Interviewer: This site asks a nanobody to cover a mostly greasy surface that is interrupted by charged side chains and exposed strand backbone. Grease alone leaves the charges unanswered, and polarity alone wastes the hydrophobic area. The target is a Bro-N domain-containing protein from Clostridium, and both chains are numbered sequentially from their first residue.
Target sequence: MNNLQIFKNHEFGEIRTIQNENVIWFIGKDVAKCLGYKDTDQSLRNHVDSEDKLTRKIDGAGQSRKMTIINESGLYSLG
Starting nanobody: DVQLVESGGGLVQPGGSLRLSCAASESYIRNRNTAWYRQGPGEQRELVAVIIGRGLTFYADSVKGRFTISRDNAKNMVYLLMSNLRPEDTAVYYCNRINAEPWGQGTQVTVSS
What does the starting design do with that surface?

Designer: Its CDR2 does much of the work. F58 sits among the target's F7, K8, N9, I15 and C34, while the backbones of T57 and Y59 hydrogen-bond with N9 and K8. In CDR1, N33 hydrogen-bonds to the target's E72. In CDR3, I98 lies against F26 and E72, and N99 hydrogen-bonds to the backbone of I24. Everything here, structures and binding outcomes alike, is computed rather than measured. A mutant replaces the best design so far only if it is predicted to bind better.

Interviewer: Start with T57P, in CDR2 beside the target's N9. Can it be regarded as beneficial for engagement of the target?

Designer: Yes, T57P is predicted to be beneficial, by a large margin, and it is carried forward. T57 hydrogen-bonds to N9 through its backbone, and P57 does the same. The listed contacts therefore don't explain the gain. Proline's stiffer backbone may help, but that is only an inference.

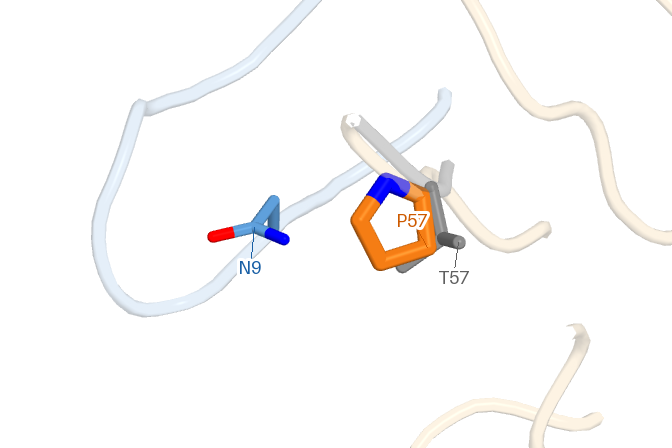
Close-up of T57P beside the target's N9, with the old side chain gray, the new one orange and the target residue blue. These views use one predicted model apiece and draw its polar contacts as dashes; the text follows the consensus of the predictions, so the two can differ.

Interviewer: Next, two CDR2 swaps together, G53A and L56I. Would this mutant improve on the best design so far?

Designer: Yes, a predicted improvement, and both swaps are kept. G53 has only slight contact with the target's L35 and G79, whereas A53 rests against Y76. I56 stays against F12, as L56 does. Nearby, R54 now reaches L35 and hydrogen-bonds to its backbone. The small added methyl of alanine may help, but the two swaps aren't separated.

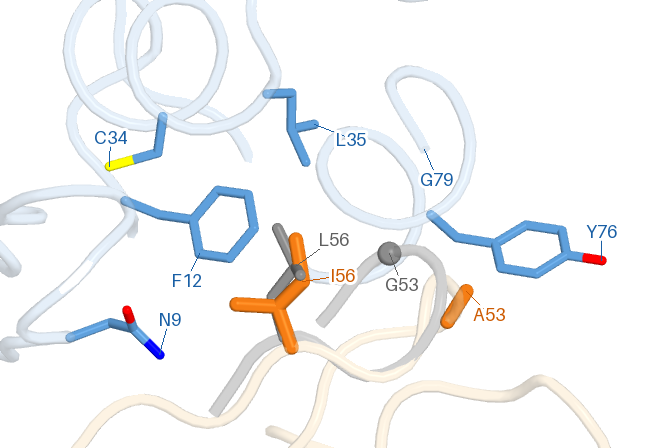
Close-up of G53A and L56I, with the target's N9, F12, C34, L35, Y76 and G79.

Interviewer: I52S puts a small polar side chain in CDR2 where isoleucine meets the target's L75. Enhancing, neutral or detrimental for affinity?

Designer: Detrimental, and strongly so in the prediction, so I52 stays. I52 packs against L75. The model gives no reliable placement for S52, so its contacts can't be read. Serine is smaller and more polar, which probably suits a leucine neighbor poorly here.

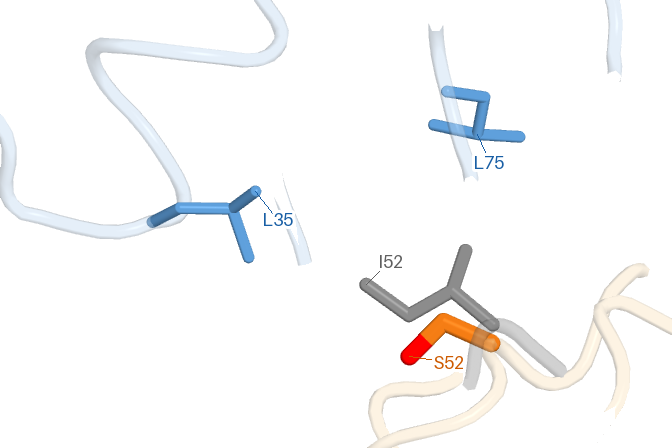
Close-up of I52S, laid onto the earlier design's pose, with the target's L35 and L75.

Interviewer: Now R54K with I56P, both in CDR2. Is this mutant a stronger or weaker binder than the best design so far?

Designer: Much weaker, by prediction, and neither swap is kept. R54 touches L35 and hydrogen-bonds to its backbone, and I56 covers F12. Neither replacement is placed with confidence. Proline offers less greasy bulk than isoleucine, a possible reason, but the pair can't be untangled.

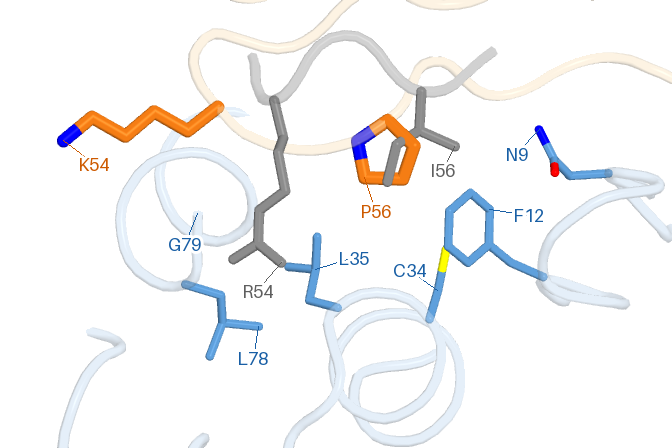
Close-up of R54K and I56P, with the target's N9, F12, C34, L35, L78 and G79.

Interviewer: I98V trims one carbon from a CDR3 side chain lying on F26 and E72. Characterise its effect on binding.

Designer: Unfavourable: binding is predicted to suffer, and I98 stays. V98 still meets both F26 and E72, so the contact list shows no loss. Valine's smaller greasy surface is the likeliest reason.

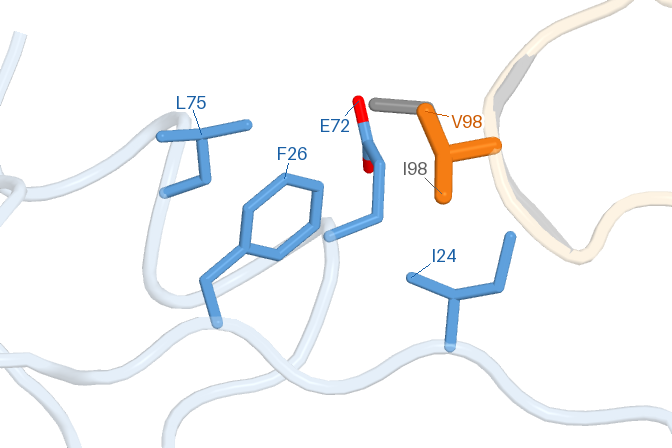
Close-up of I98V, with the target's I24, F26, E72 and L75.

Interviewer: What about N99Y, also in CDR3, beside V23 and I24? Is it beneficial for engagement?

Designer: No, it is predicted to be highly detrimental, and N99 remains. N99 touches V23 and I24, and its side chain hydrogen-bonds to the backbone of I24. Y99 lies against N22 and I24 without that hydrogen bond. Tyrosine is probably too large to take over asparagine's compact polar role.

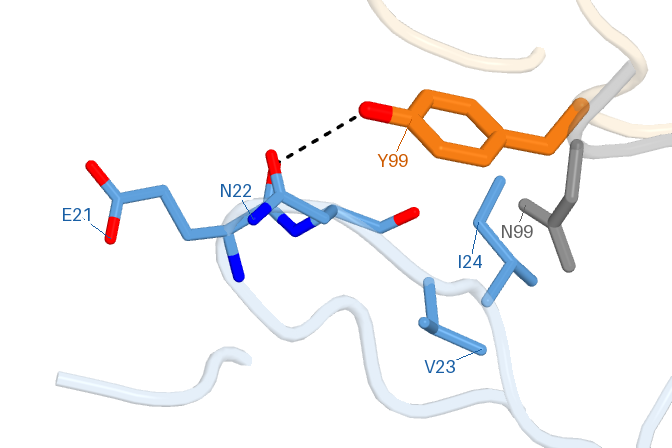
Close-up of N99Y, with the target's E21, N22, V23 and I24.

Interviewer: F58W enlarges the aromatic ring at the center of the CDR2 contacts. Would it improve the best design so far?

Designer: No, it is a predicted setback, and F58 stays. W58 keeps all five of phenylalanine's neighbors, F7, K8, N9, I15 and C34, and adds a hydrogen bond to the backbone of G13. Meanwhile, R54 loses its contacts with L35. The larger ring may cost more around it than it gains.

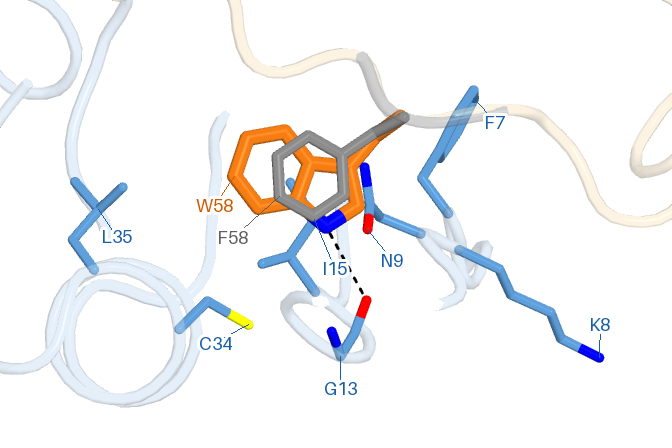
Close-up of F58W, with the target's F7, K8, N9, G13, I15, C34 and L35.

Interviewer: Consider N33W in CDR1 along with R54K in CDR2. How would you classify the effect of the pair on affinity?

Designer: Enhancing, by prediction, and both swaps are carried forward. N33 hydrogen-bonds to E72 and touches L75. W33 instead spreads over I15, F26, V31 and L75, while R97 forms a salt bridge with E72. K54 has only slight contact with the target, unlike R54. A large aromatic ring plausibly suits this greasy area, though the pair isn't separated.

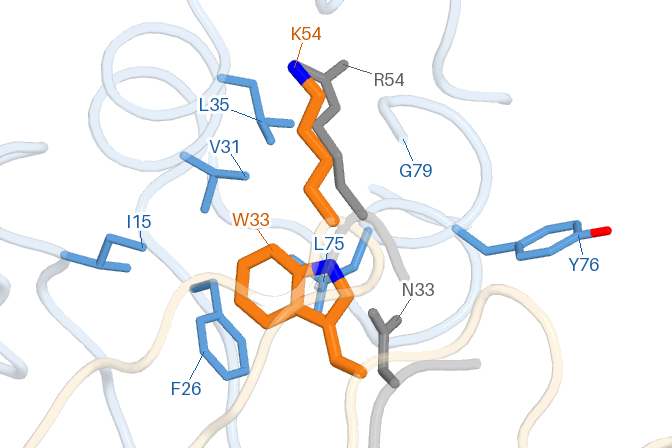
Close-up of N33W and R54K, with the target's I15, F26, V31, L35, L75, Y76 and G79.

Interviewer: R32K in CDR1 keeps the positive charge, and Y59L in CDR2 removes an aromatic ring. Is this mutant stronger or weaker?

Designer: Weaker, by prediction, and neither swap is kept. R32 has a salt bridge with E72 and touches Y76, but K32 keeps only Y76. L59 retains the backbone pairing with K8. R97 also loses its salt bridge with E72, though N99 gains a hydrogen bond there. Less charge pairing with E72 may explain the loss, but the swaps came together.

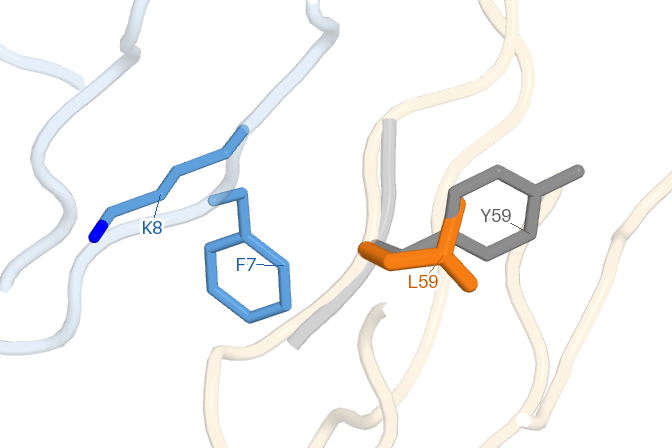
Close-up of Y59L, with the target's F7 and K8.

Interviewer: F58H keeps a ring but makes it smaller and more polar. What is its effect on binding?

Designer: Unfavourable: binding is predicted to suffer badly, and F58 stays. Phenylalanine meets F7, K8, N9, I15 and C34, whereas the model can't place H58 reliably. Histidine's polarity probably fits poorly among these largely greasy neighbors.

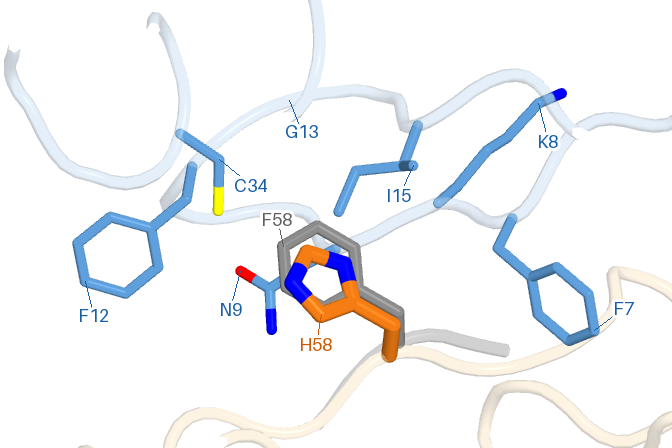
Close-up of F58H, with the target's F7, K8, N9, F12, G13, I15 and C34.

Interviewer: R32Y and W33A change two neighboring CDR1 residues. Is the pair beneficial?

Designer: No, it is predicted to be highly detrimental, and both swaps are dropped. Y32 lacks arginine's salt bridge with E72 and only grazes that residue. A33 gives up tryptophan's contacts with I15, F26 and V31, leaving faint contact near E72 and L75. Lost charge and lost greasy bulk could each contribute.

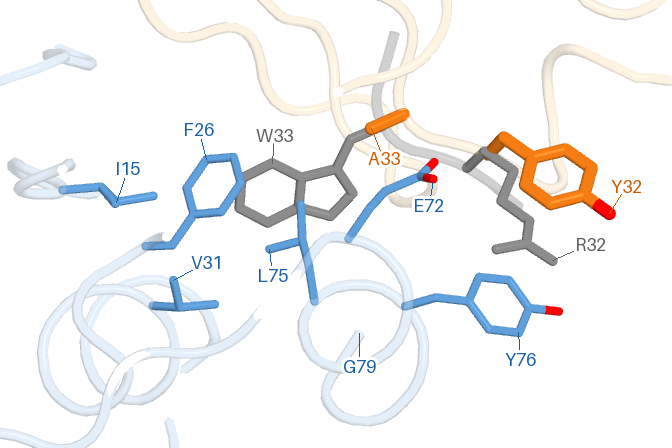
Close-up of R32Y and W33A, with the target's I15, F26, V31, E72, L75, Y76 and G79.

Interviewer: R32H in CDR1 comes with A53Q in CDR2, by L75 and G79. Would the best design so far gain from this mutant?

Designer: No, a large predicted setback, so neither is kept. H32 still touches Y76 but loses the salt bridge with E72. Q53 gains a hydrogen bond to the backbone of L75, and N99 gains one to E72. Those additions apparently don't make up for the weakened charge pairing, though the swaps can't be judged separately.

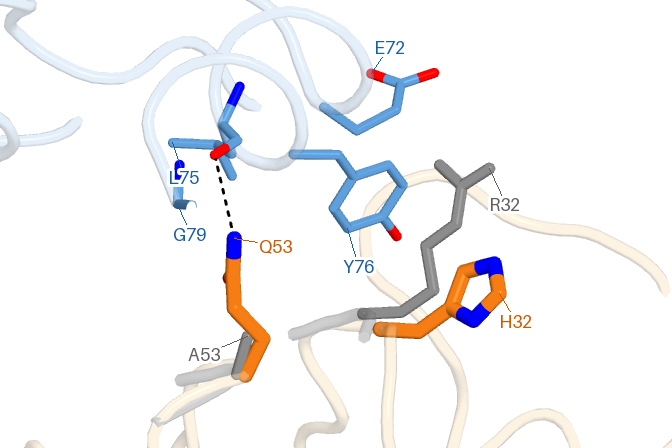
Close-up of R32H and A53Q, with the target's E72, L75, Y76 and G79.

Interviewer: I98V again, now beside W33. Enhancing, neutral or detrimental?

Designer: Detrimental, by prediction, and I98 stays. Here isoleucine touches F26, E72 and L75, while V98 keeps only F26. The smaller side chain seems to cover too little.

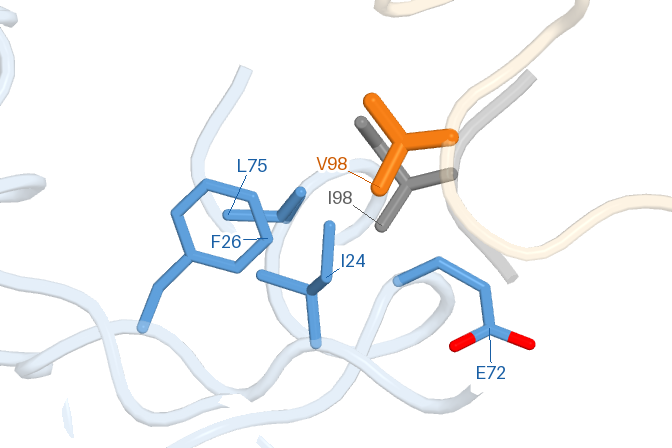
Close-up of I98V in the later design, with the target's I24, F26, E72 and L75.

Interviewer: A53P and F58L are both in CDR2, and the second trades an aromatic ring for a greasy chain. Stronger or weaker?

Designer: Weaker, by prediction, and both are dropped. L58 keeps F7, K8, N9 and I15 but loses C34. P53 gains contact with G79. Leucine is hydrophobic but lacks a flat aromatic ring, which may matter here, although A53P could also contribute.

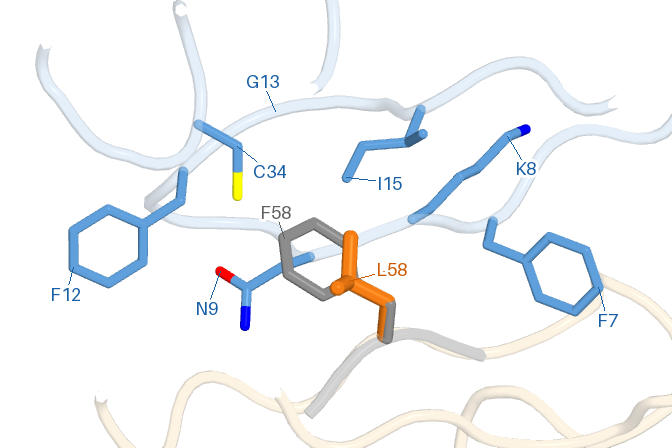
Close-up of F58L, with the target's F7, K8, N9, F12, G13, I15 and C34.

Interviewer: R32Y returns with F58Y, which adds just a hydroxyl to the CDR2 ring. What does the pair do to binding?

Designer: Unfavourable: a large predicted loss, and neither is kept. Y58 touches the same five residues as F58. Y32 keeps Y76 but loses the salt bridge with E72, and I98 loses E72 and L75. The missing charge pair is a plausible cause, but the added hydroxyl can't be cleared.

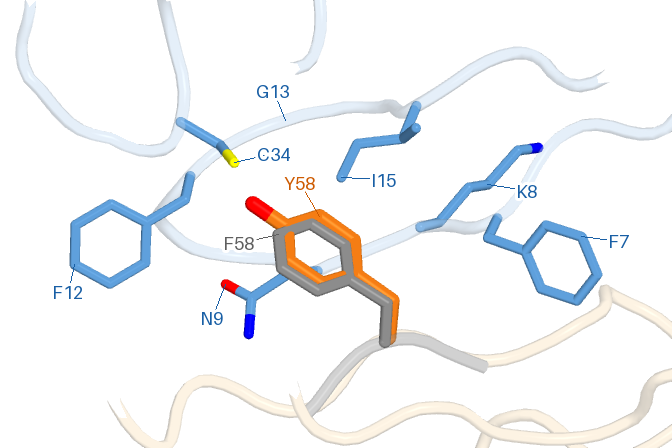
Close-up of F58Y, with the target's F7, K8, N9, F12, G13, I15 and C34.

Interviewer: F58D puts a negative charge in that pocket, and Y59N changes the residue next to it. Beneficial?

Designer: No, the pair is predicted to be strongly detrimental, and it is dropped. F58 fills the greasy pocket and Y59 pairs with K8 through its backbone. Neither new residue has a dependable modelled position. A charged side chain probably suits the pocket badly, even with K8 nearby.

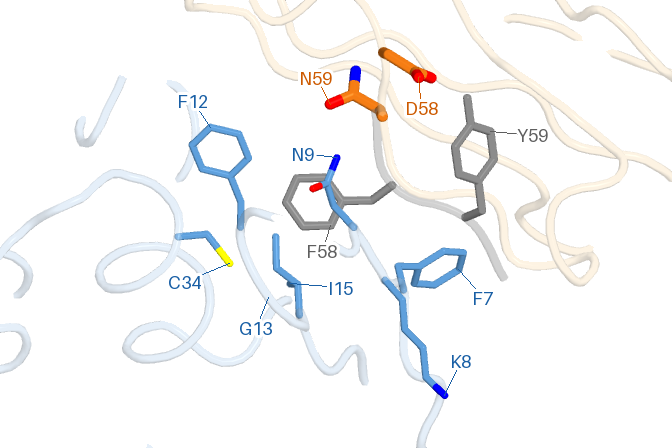
Close-up of F58D and Y59N, laid onto the earlier design's pose, with the target's F7, K8, N9, F12, G13, I15 and C34.

Interviewer: F58D also comes with R97D, a charge reversal in CDR3. Would this mutant be an improvement?

Designer: No, another large predicted setback, and neither swap is kept. R97 forms a salt bridge with E72, while D97 would bring like charge toward it. F58 again gives up its greasy contacts. The model places neither aspartate reliably, and both changes look unfavorable on charge or polarity.

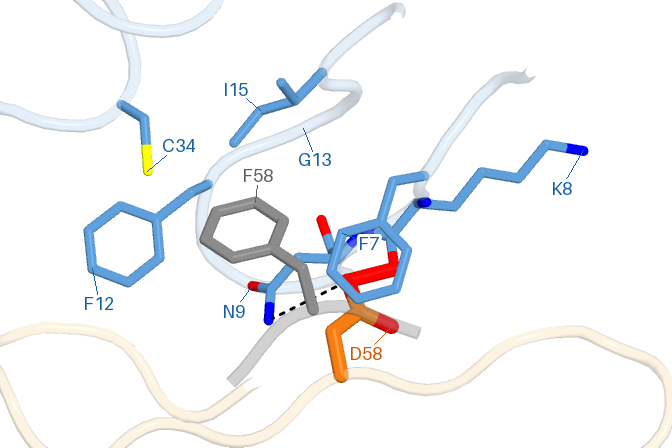
Close-up of F58D, with the target's F7, K8, N9, F12, G13, I15 and C34.

Interviewer: Finally, I52S again, now with W33 and K54 in place. How do you classify it this time?

Designer: Enhancing, by prediction, so S52 is carried forward. In this design I52 only grazes L35, and it no longer packs on L75, which W33 covers. S52 has similarly slight contact with L35 and G79, while W33 gains L35 and loses F26. A smaller residue may make room for the tryptophan.

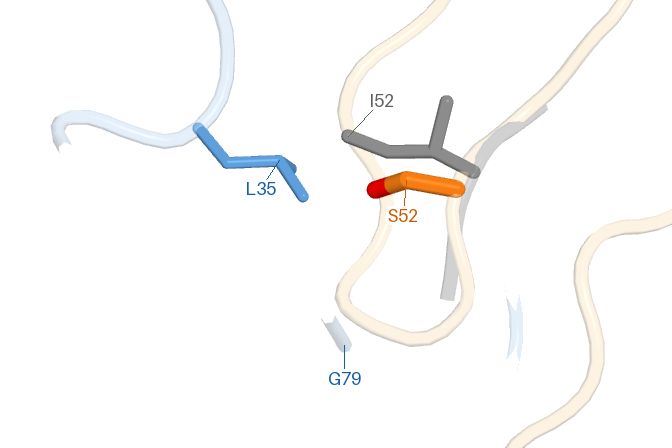
Close-up of I52S in the later design, with the target's L35 and G79.

Interviewer: Which design is the overall best, then?

Designer: This last mutant, predicted to be far better than the start. It carries N33W, I52S, G53A, R54K, L56I and T57P.
Final nanobody: DVQLVESGGGLVQPGGSLRLSCAASESYIRNRWTAWYRQGPGEQRELVAVISAKGIPFYADSVKGRFTISRDNAKNMVYLLMSNLRPEDTAVYYCNRINAEPWGQGTQVTVSS

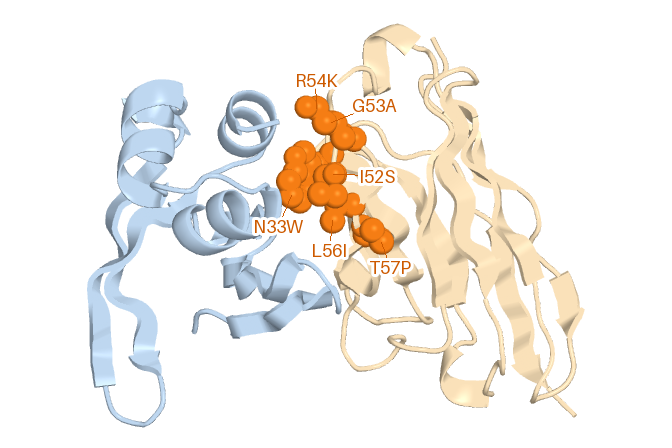
The whole final complex, target pale blue and binder pale orange, with side chains that differ from the start as orange spheres.

Interviewer: So what does this target want from a binder?

Designer: The predictions favor phenylalanine at 58, against F7, K8, N9, I15 and C34. Tryptophan and histidine each lose on their own, and leucine, tyrosine and aspartate lose in combinations. At 98 they favor isoleucine over valine in both settings, and at 99 asparagine over bulky tyrosine, beside the I24 backbone.

At 33, a broad aromatic seems to suit I15, V31, L35 and L75, though tryptophan arrived with R54K. Arginine at 32 looks valuable opposite E72: every mutant replacing it is predicted to be worse, but always alongside another swap. R97 may help there too, with the same caution.

Proline at 57 is favored while its backbone bond to N9 is kept. Position 52 depends on its surroundings: isoleucine is favored beside N33, serine beside W33. What to avoid, then, is polarity or charge in the 58 pocket, trimming I98, giving up positive charge near E72, and assuming that a swap which fails in one design must fail in the next.